# Interface mutations in a nanobody designed against an SRCR domain-containing protein

The target was an SRCR domain-containing protein from Capitella teleta.

Target sequence: MGGYVKVYYQGSYHTVCDDDWDDNDARVVCRNLGFSDGVAVCCAAYGSGYEAILLDNVRCTGSEANLAHCAHNGVYNENCSHSEDAGVLCY

Starting nanobody, numbered sequentially: QVKLQESGGGLVQPGGSLRLSCASSVPVSDLVYVGWYRQAPGKQRELVAGILYNGILLYADSVKGRFTISRDDAKNTVFLQMNSLTTEDTAVYYCNALLRVGKVSRFYWGQGTQVTVSS

This is the structural model for those sequences.
Amino acid sequence: MGGYVKVYYQGSYHTVCDDDWDDNDARVVCRNLGFSDGVAVCCAAYGSGYEAILLDNVRCTGSEANLAHCAHNGVYNENCSHSEDAGVLCY
Amino acid sequence: QVKLQESGGGLVQPGGSLRLSCASSVPVSDLVYVGWYRQAPGKQRELVAGILYNGILLYADSVKGRFTISRDDAKNTVFLQMNSLTTEDTAVYYCNALLRVGKVSRFYWGQGTQVTVSS
Repeated sequence: MGGYVKVYYQGSYHTVCDDDWDDNDARVVCRNLGFSDGVAVCCAAYGSGYEAILLDNVRCTGSEANLAHCAHNGVYNENCSHSEDAGVLCY
Repeated sequence: QVKLQESGGGLVQPGGSLRLSCASSVPVSDLVYVGWYRQAPGKQRELVAGILYNGILLYADSVKGRFTISRDDAKNTVFLQMNSLTTEDTAVYYCNALLRVGKVSRFYWGQGTQVTVSS
């Protein structure tokens, strides 16, 4: 239903920064999980992760198969803290 | 800052009905999501029902067909109508809301209202 976003990359899970995080991004995450759509949640509202932060400024159109196909600043190219972990509310 | 106040809990016999209210200090039309959650002794808090800003309704399987969530924008209140109650429905019921202003998101919780279903 909802929680902070975790992305599997090179053998471990990572978090995503909430800069530019919007409902198009949430839709991609939620559809990949088998839901119809999603609402973006910023600011570690679902709590902070402890994993390394992988992505920043994710800019999905909303139709991508997964987050890896969305535009972003490049893996590990971020200046965030876990107080900025992105989340989703799927429905 | 959003303040949520639950009311309508109490003691009811199996098969009975209760209506819970969640009054909001801000217009409910400004909330992205309002949900009812419950926690029974020794159990984890679980979603019961939710209503999204776009009118989509969510229900846990255990309450589907028995419970109805609704929203009254004029009263700034979200309701949970609970019918055909069983002892399995005994719990503290919490109202939860998501406010999103610009890019900032925050959840708010009420203090809870006790529902006890007992013969």

All structures and outcomes described here were predicted by computation, and none was measured experimentally.

## 1. Y33F/L58M/V104P

Upon mutation to Y33F/L58M/V104P, the complex was predicted to form far less readily. In the starting design, Y33 lay against target L89, L58 met target M1 and Y91, and V104 grazed target C42 and C43. The variant could not be placed reliably. Proline may have distorted CDR3, but its effect was not isolated.

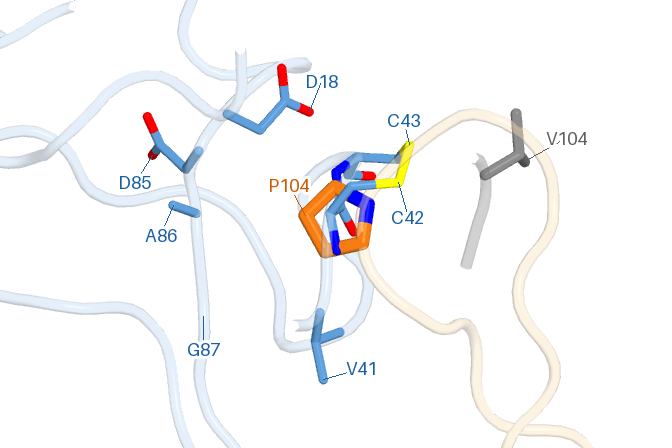
V104P overlaid on the earlier pose near target C42 and C43, with the old side chain gray, the new one orange and target residues blue. Throughout, dashed lines are the polar contacts of just the one model drawn; the description keeps to bonds found in a majority of the models.

## 2. N54Y/R100N/F107V

As a result of N54Y/R100N/F107V, predicted affinity fell sharply. N54 had hydrogen-bonded to target Y91, and F107 had rested on target A45 and Y46. R100 had formed a salt bridge with target D23 and a hydrogen bond to the target A40 backbone. No dependable binding mode emerged, and the lost charge was one possible cause.

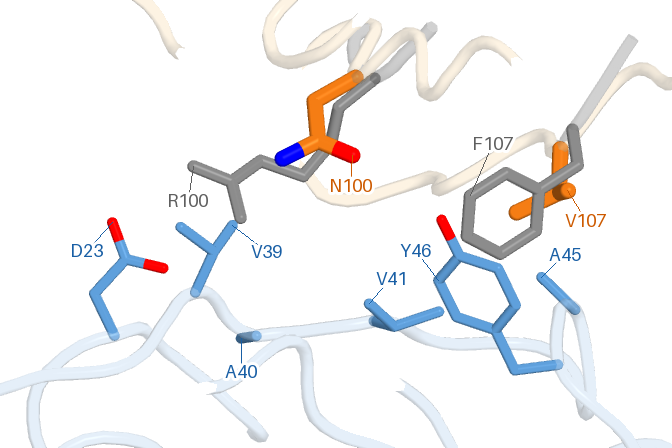
F107V and R100N with target D23, A40, A45 and Y46.

## 3. N54F/V104F/S105F

N54F/V104F/S105F gave a much worse predicted binder, with no well-defined orientation on the target. Phenylalanine side chains could not reproduce the hydrogen bonds from N54 to target Y91 or from S105 to the target C42 backbone. Two adjacent rings may also have crowded target V41 and C42.

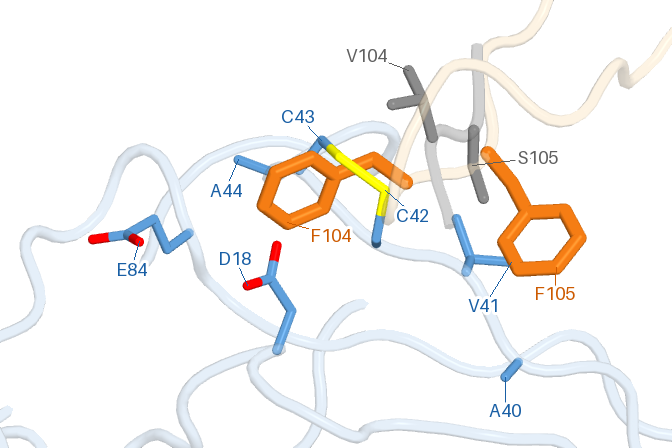
S105F and V104F overlaid on the earlier pose near target V41, C42 and C43.

## 4. I56F/L98M/R100L

I56F/L98M/R100L, applied to the starting design, yielded a far looser modelled binder. I56 had leaned on target Y91, while L98 had only brushed target V39 and V41. Leucine at position 100 could not form the salt bridge to target D23, although without a credible complex the three effects remained unresolved.

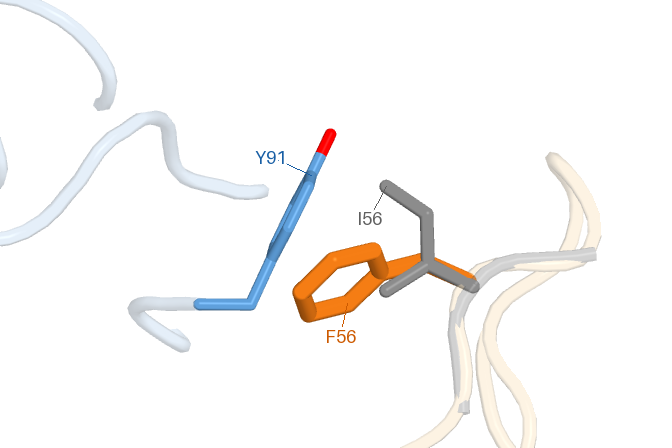
I56F overlaid on the earlier pose beside target Y91.

## 5. Y53N/L98V/R100F

With Y53N/L98V/R100F installed, the binder was expected to be markedly inferior, and its placement was uncertain. Y53 and L98 had made only marginal contacts around target V39. Loss of the pairing between R100 and target D23 was therefore a plausible, though unproven, explanation.

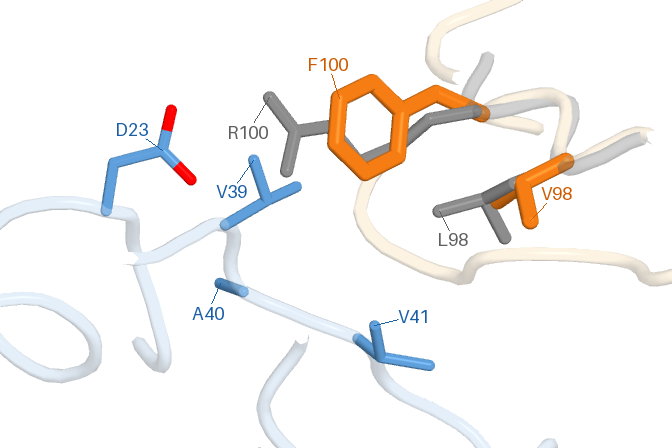
R100F and L98V overlaid on the earlier pose near target D23, V39, A40 and V41.

## 6. L52G/V104R/F107L

The L52G/V104R/F107L variant's affinity was estimated to be far lower than that of the current lead, still the starting design. Glycine removed the side chain that had met target Y91, leucine replaced the ring on target A45 and Y46, and arginine added bulk and charge near target C42. No trustworthy structure was available to distinguish these liabilities.

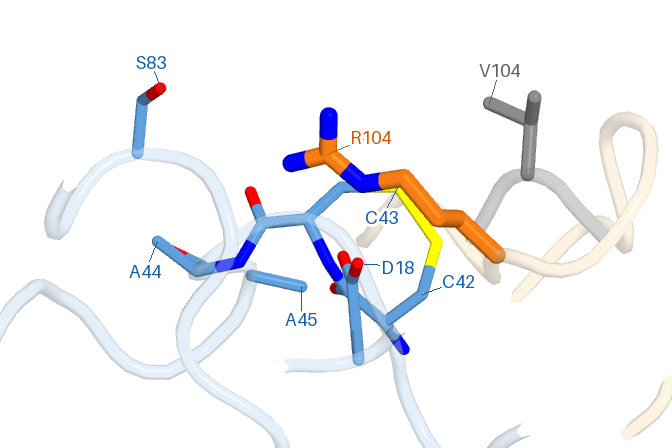
V104R overlaid on the earlier pose near target D18, C42 and C43.

## 7. L52F/R106T/F107A

Upon mutation to L52F/R106T/F107A, the complex was predicted to form more readily, and this variant became the current lead. Whereas L52 had reached only target Y91, F52 spanned target V39, L89 and Y91, a hydrophobic patch suited to an aromatic ring. R106 had lacked a stable contact, and T106 skimmed target C42 and C43. A107 gave up the packing of F107, keeping only a slight contact with target A45.

Elsewhere, N96 gained a hydrogen bond to target Y46, and L98 settled against target V41 and L89. R100 lost its bond to the target A40 backbone, and S105 lost its packing on target V41 and its original bond to target C42. The interface appeared to have shifted, so no single mutation could be credited.

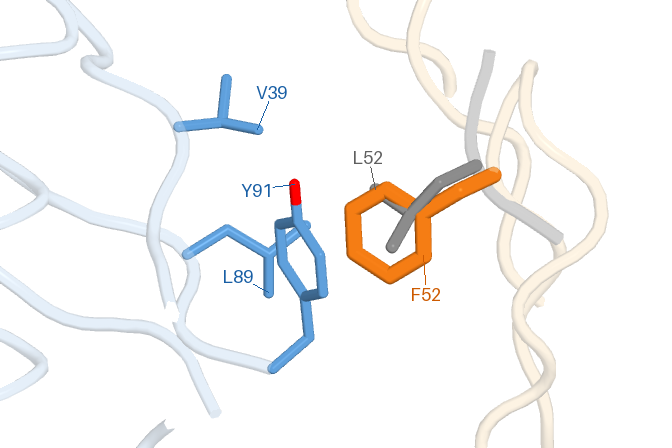
L52F with target V39, L89 and Y91.

## 8. Y33L

As a result of Y33L, computed affinity decreased steeply. Leucine still touched target L89, but binder L98 lost that contact and V104 lost target W21. New contacts between binder Y37 and target Y46 did not compensate. This suggested that Y33 helped to seat the surrounding interface in a way leucine could not.

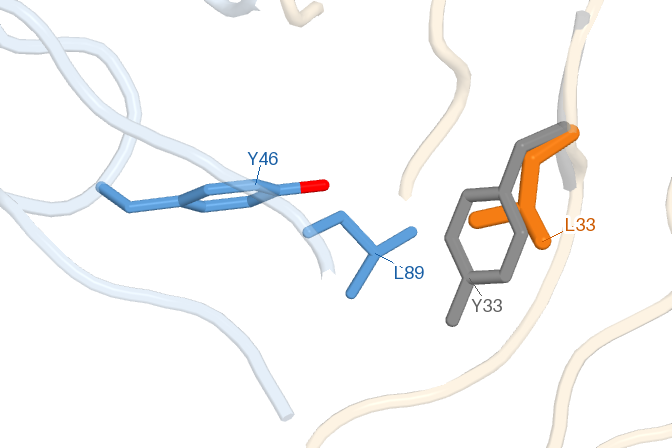
Y33L with target Y46 and L89.

## 9. V104T

V104T produced essentially no change in predicted binding and was not retained. In the current lead, V104 nestled against target W21, A40, V41 and C42. The similarly sized threonine kept the C42 contact and hydrogen-bonded to the target A40 backbone, which may have offset the lost packing.

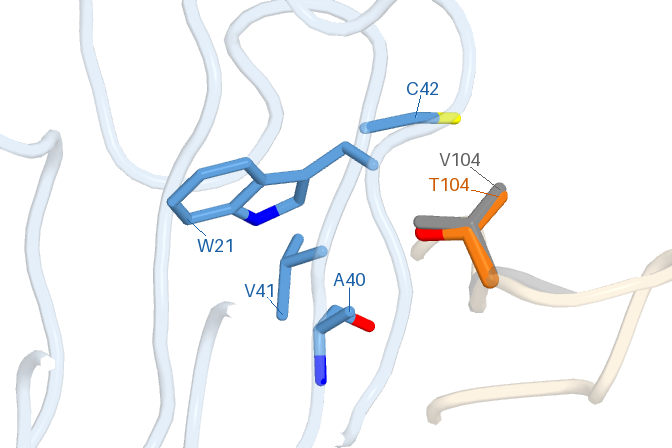
V104T with target W21, A40, V41 and C42.

## 10. N96W/K103P/T106V

N96W/K103P/T106V, applied to the current lead, yielded a looser predicted binder. W96 exchanged a hydrogen bond to target Y46 for packing, P103 touched target D22 as lysine had, and V106 remained peripheral. Binder F52 also lost target V39, and binder W109 lost target Y46. The bulky tryptophan or the rigid proline may have disturbed the fit.

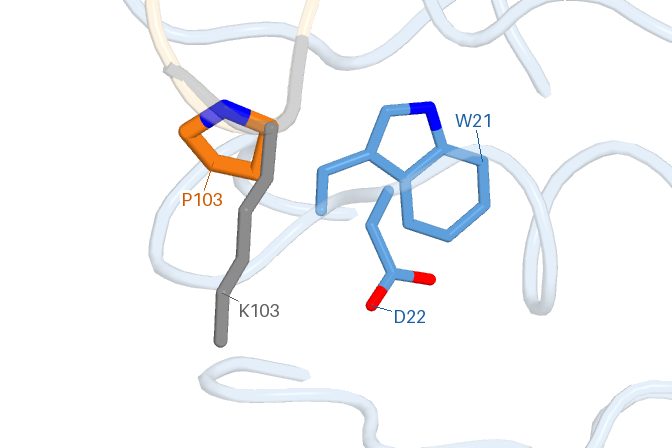
K103P with target W21 and D22.

## 11. I56D/L98Y

With I56D/L98Y installed, the binder was predicted to be far inferior, and no convincing complex was obtained. I56 had lain against target Y91, and L98 against target V41 and L89. A charge at the first site or a larger, more polar side chain at the second could have spoiled this hydrophobic packing.

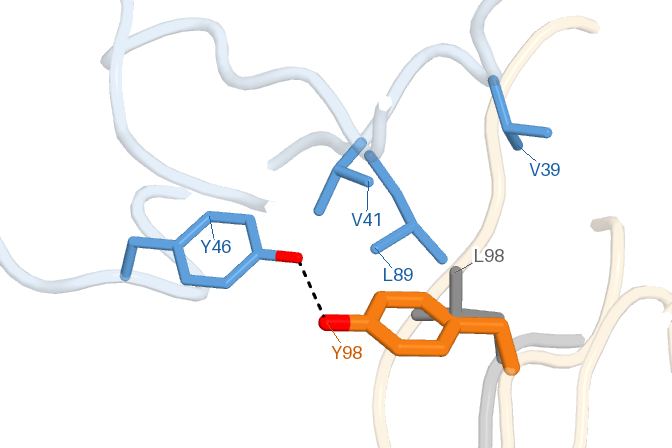
L98Y with target V39, V41, Y46 and L89.

## 12. N54D/R100F/S105Y

The N54D/R100F/S105Y variant's affinity was estimated to be much lower than that of the current lead, and its binding geometry was unresolved. N54 had only grazed target Y91, but R100 had paired with target D23, and the S105 backbone had hydrogen-bonded to the backbone of target A40 and C42. Losing the salt bridge or crowding this backbone pairing may have been responsible.

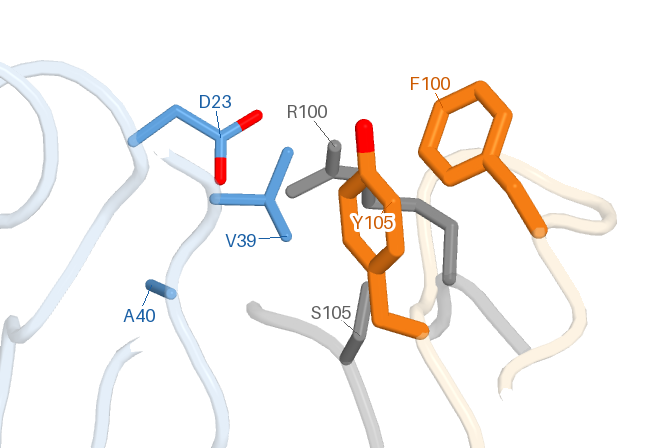
S105Y and R100F with target D23, V39 and A40.

## 13. V32I

Upon the V32I mutation, the modelled complex formed less readily. V32, in CDR1, had rested on target V39, whereas isoleucine held no persistent contact. Its longer β-branched side chain apparently fitted this site less well, despite being more hydrophobic.

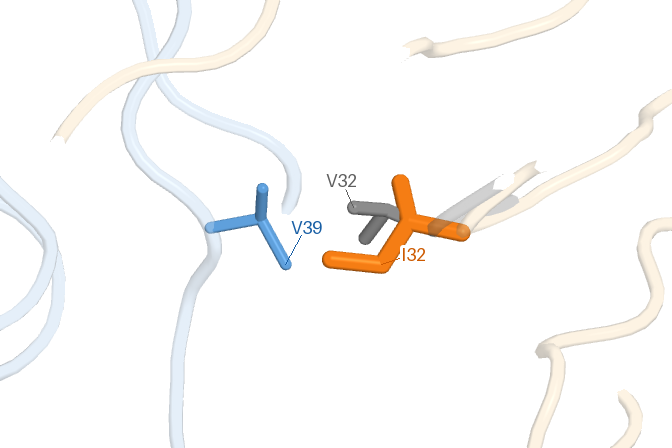
V32I with target V39.

## 14. V32K/L58N

As a result of V32K/L58N, predicted affinity increased, and both mutations were carried forward. K32 preserved the packing on target V39 and added a salt bridge to target D23, as suits a flexible hydrocarbon chain ending in a positive charge. N58 traded a faint contact with target Y91 for faint ones with target M1 and C90. The salt bridge offered a likely explanation, although neither mutation was examined alone.

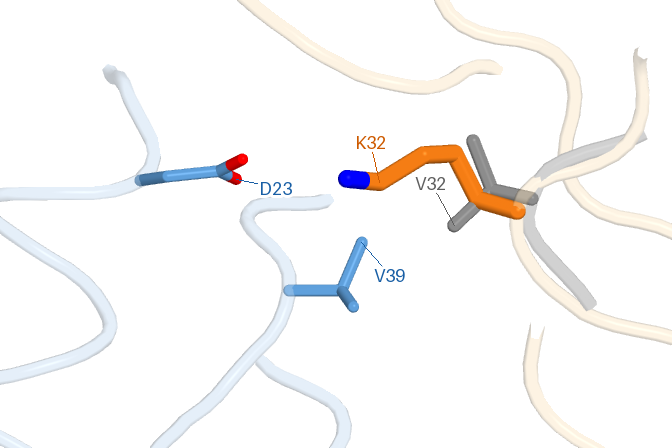
V32K with target D23 and V39.

## 15. V104A

V104A gave a better predicted binder, which became the current lead. Alanine kept valine's contacts with target W21, A40, V41 and C42. In addition, N54 regained its hydrogen bond to target Y91, K103 met target D20, and A107 reached target Y46, although binder W109 lost that contact. The smaller side chain may have let CDR3 settle more closely.

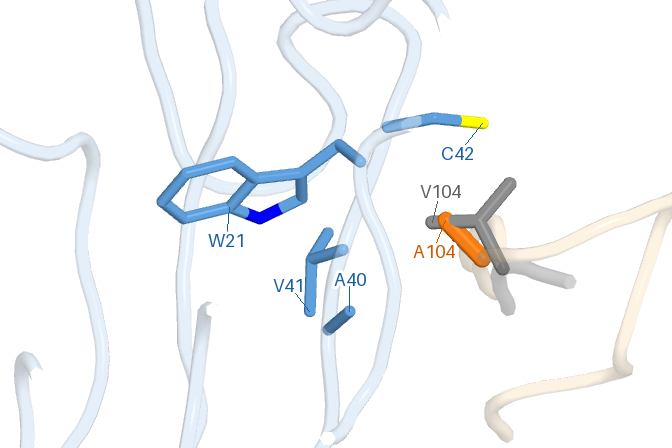
V104A with target W21, A40, V41 and C42.

## 16. Y53F/L99K

Y53F/L99K yielded a binder predicted to be roughly equivalent to the current lead, and was not adopted. Either ring at position 53 only brushed target Y91, and neither residue at position 99 engaged the target consistently. The hydrogen bond from N54 to target Y91 disappeared with little apparent cost.

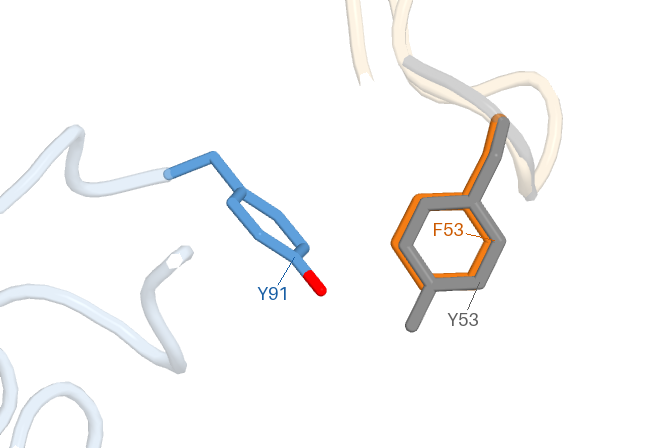
Y53F with target Y91.

## Final design and target preferences

The best design was variant 15, carrying V32K/L52F/L58N/V104A/R106T/F107A. It was predicted to bind far better than the starting nanobody, with a confidently modelled interface.

Final sequence: QVKLQESGGGLVQPGGSLRLSCASSVPVSDLKYVGWYRQAPGKQRELVAGIFYNGILNYADSVKGRFTISRDDAKNTVFLQMNSLTTEDTAVYYCNALLRVGKASTAYWGQGTQVTVSS

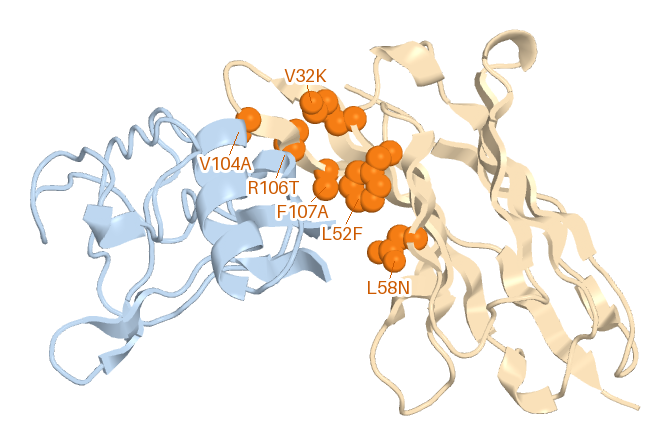
The final complex, with the target pale blue, the binder pale orange and the side chains that differ from the start as orange spheres.

The predictions favored aromatic and aliphatic cover for the target's V39, V41, L89 and Y91, supplied by binder Y33, F52, I56 and L98. In CDR3, they favored small residues along target A40 to C42, with A104 packing closely and S105 pairing backbone to backbone. Target Y46 was held by a hydrogen bond from N96 and by packing from L98 and A107. Positive side chains complemented the acidic residues, K32 pairing with target D23 and K103 with target D20.

Single mutations argued directly against leucine at binder position 33 and isoleucine at 32. Combined mutations argued, less specifically, against bulky residues at 96, 104 and 105, proline at 103 or 104, glycine at 52, aspartate at 56 and tyrosine at 98. Every variant that replaced R100 also fared much worse, so the predictions favored keeping it, although it was never mutated alone and was not among the final design's principal contacts.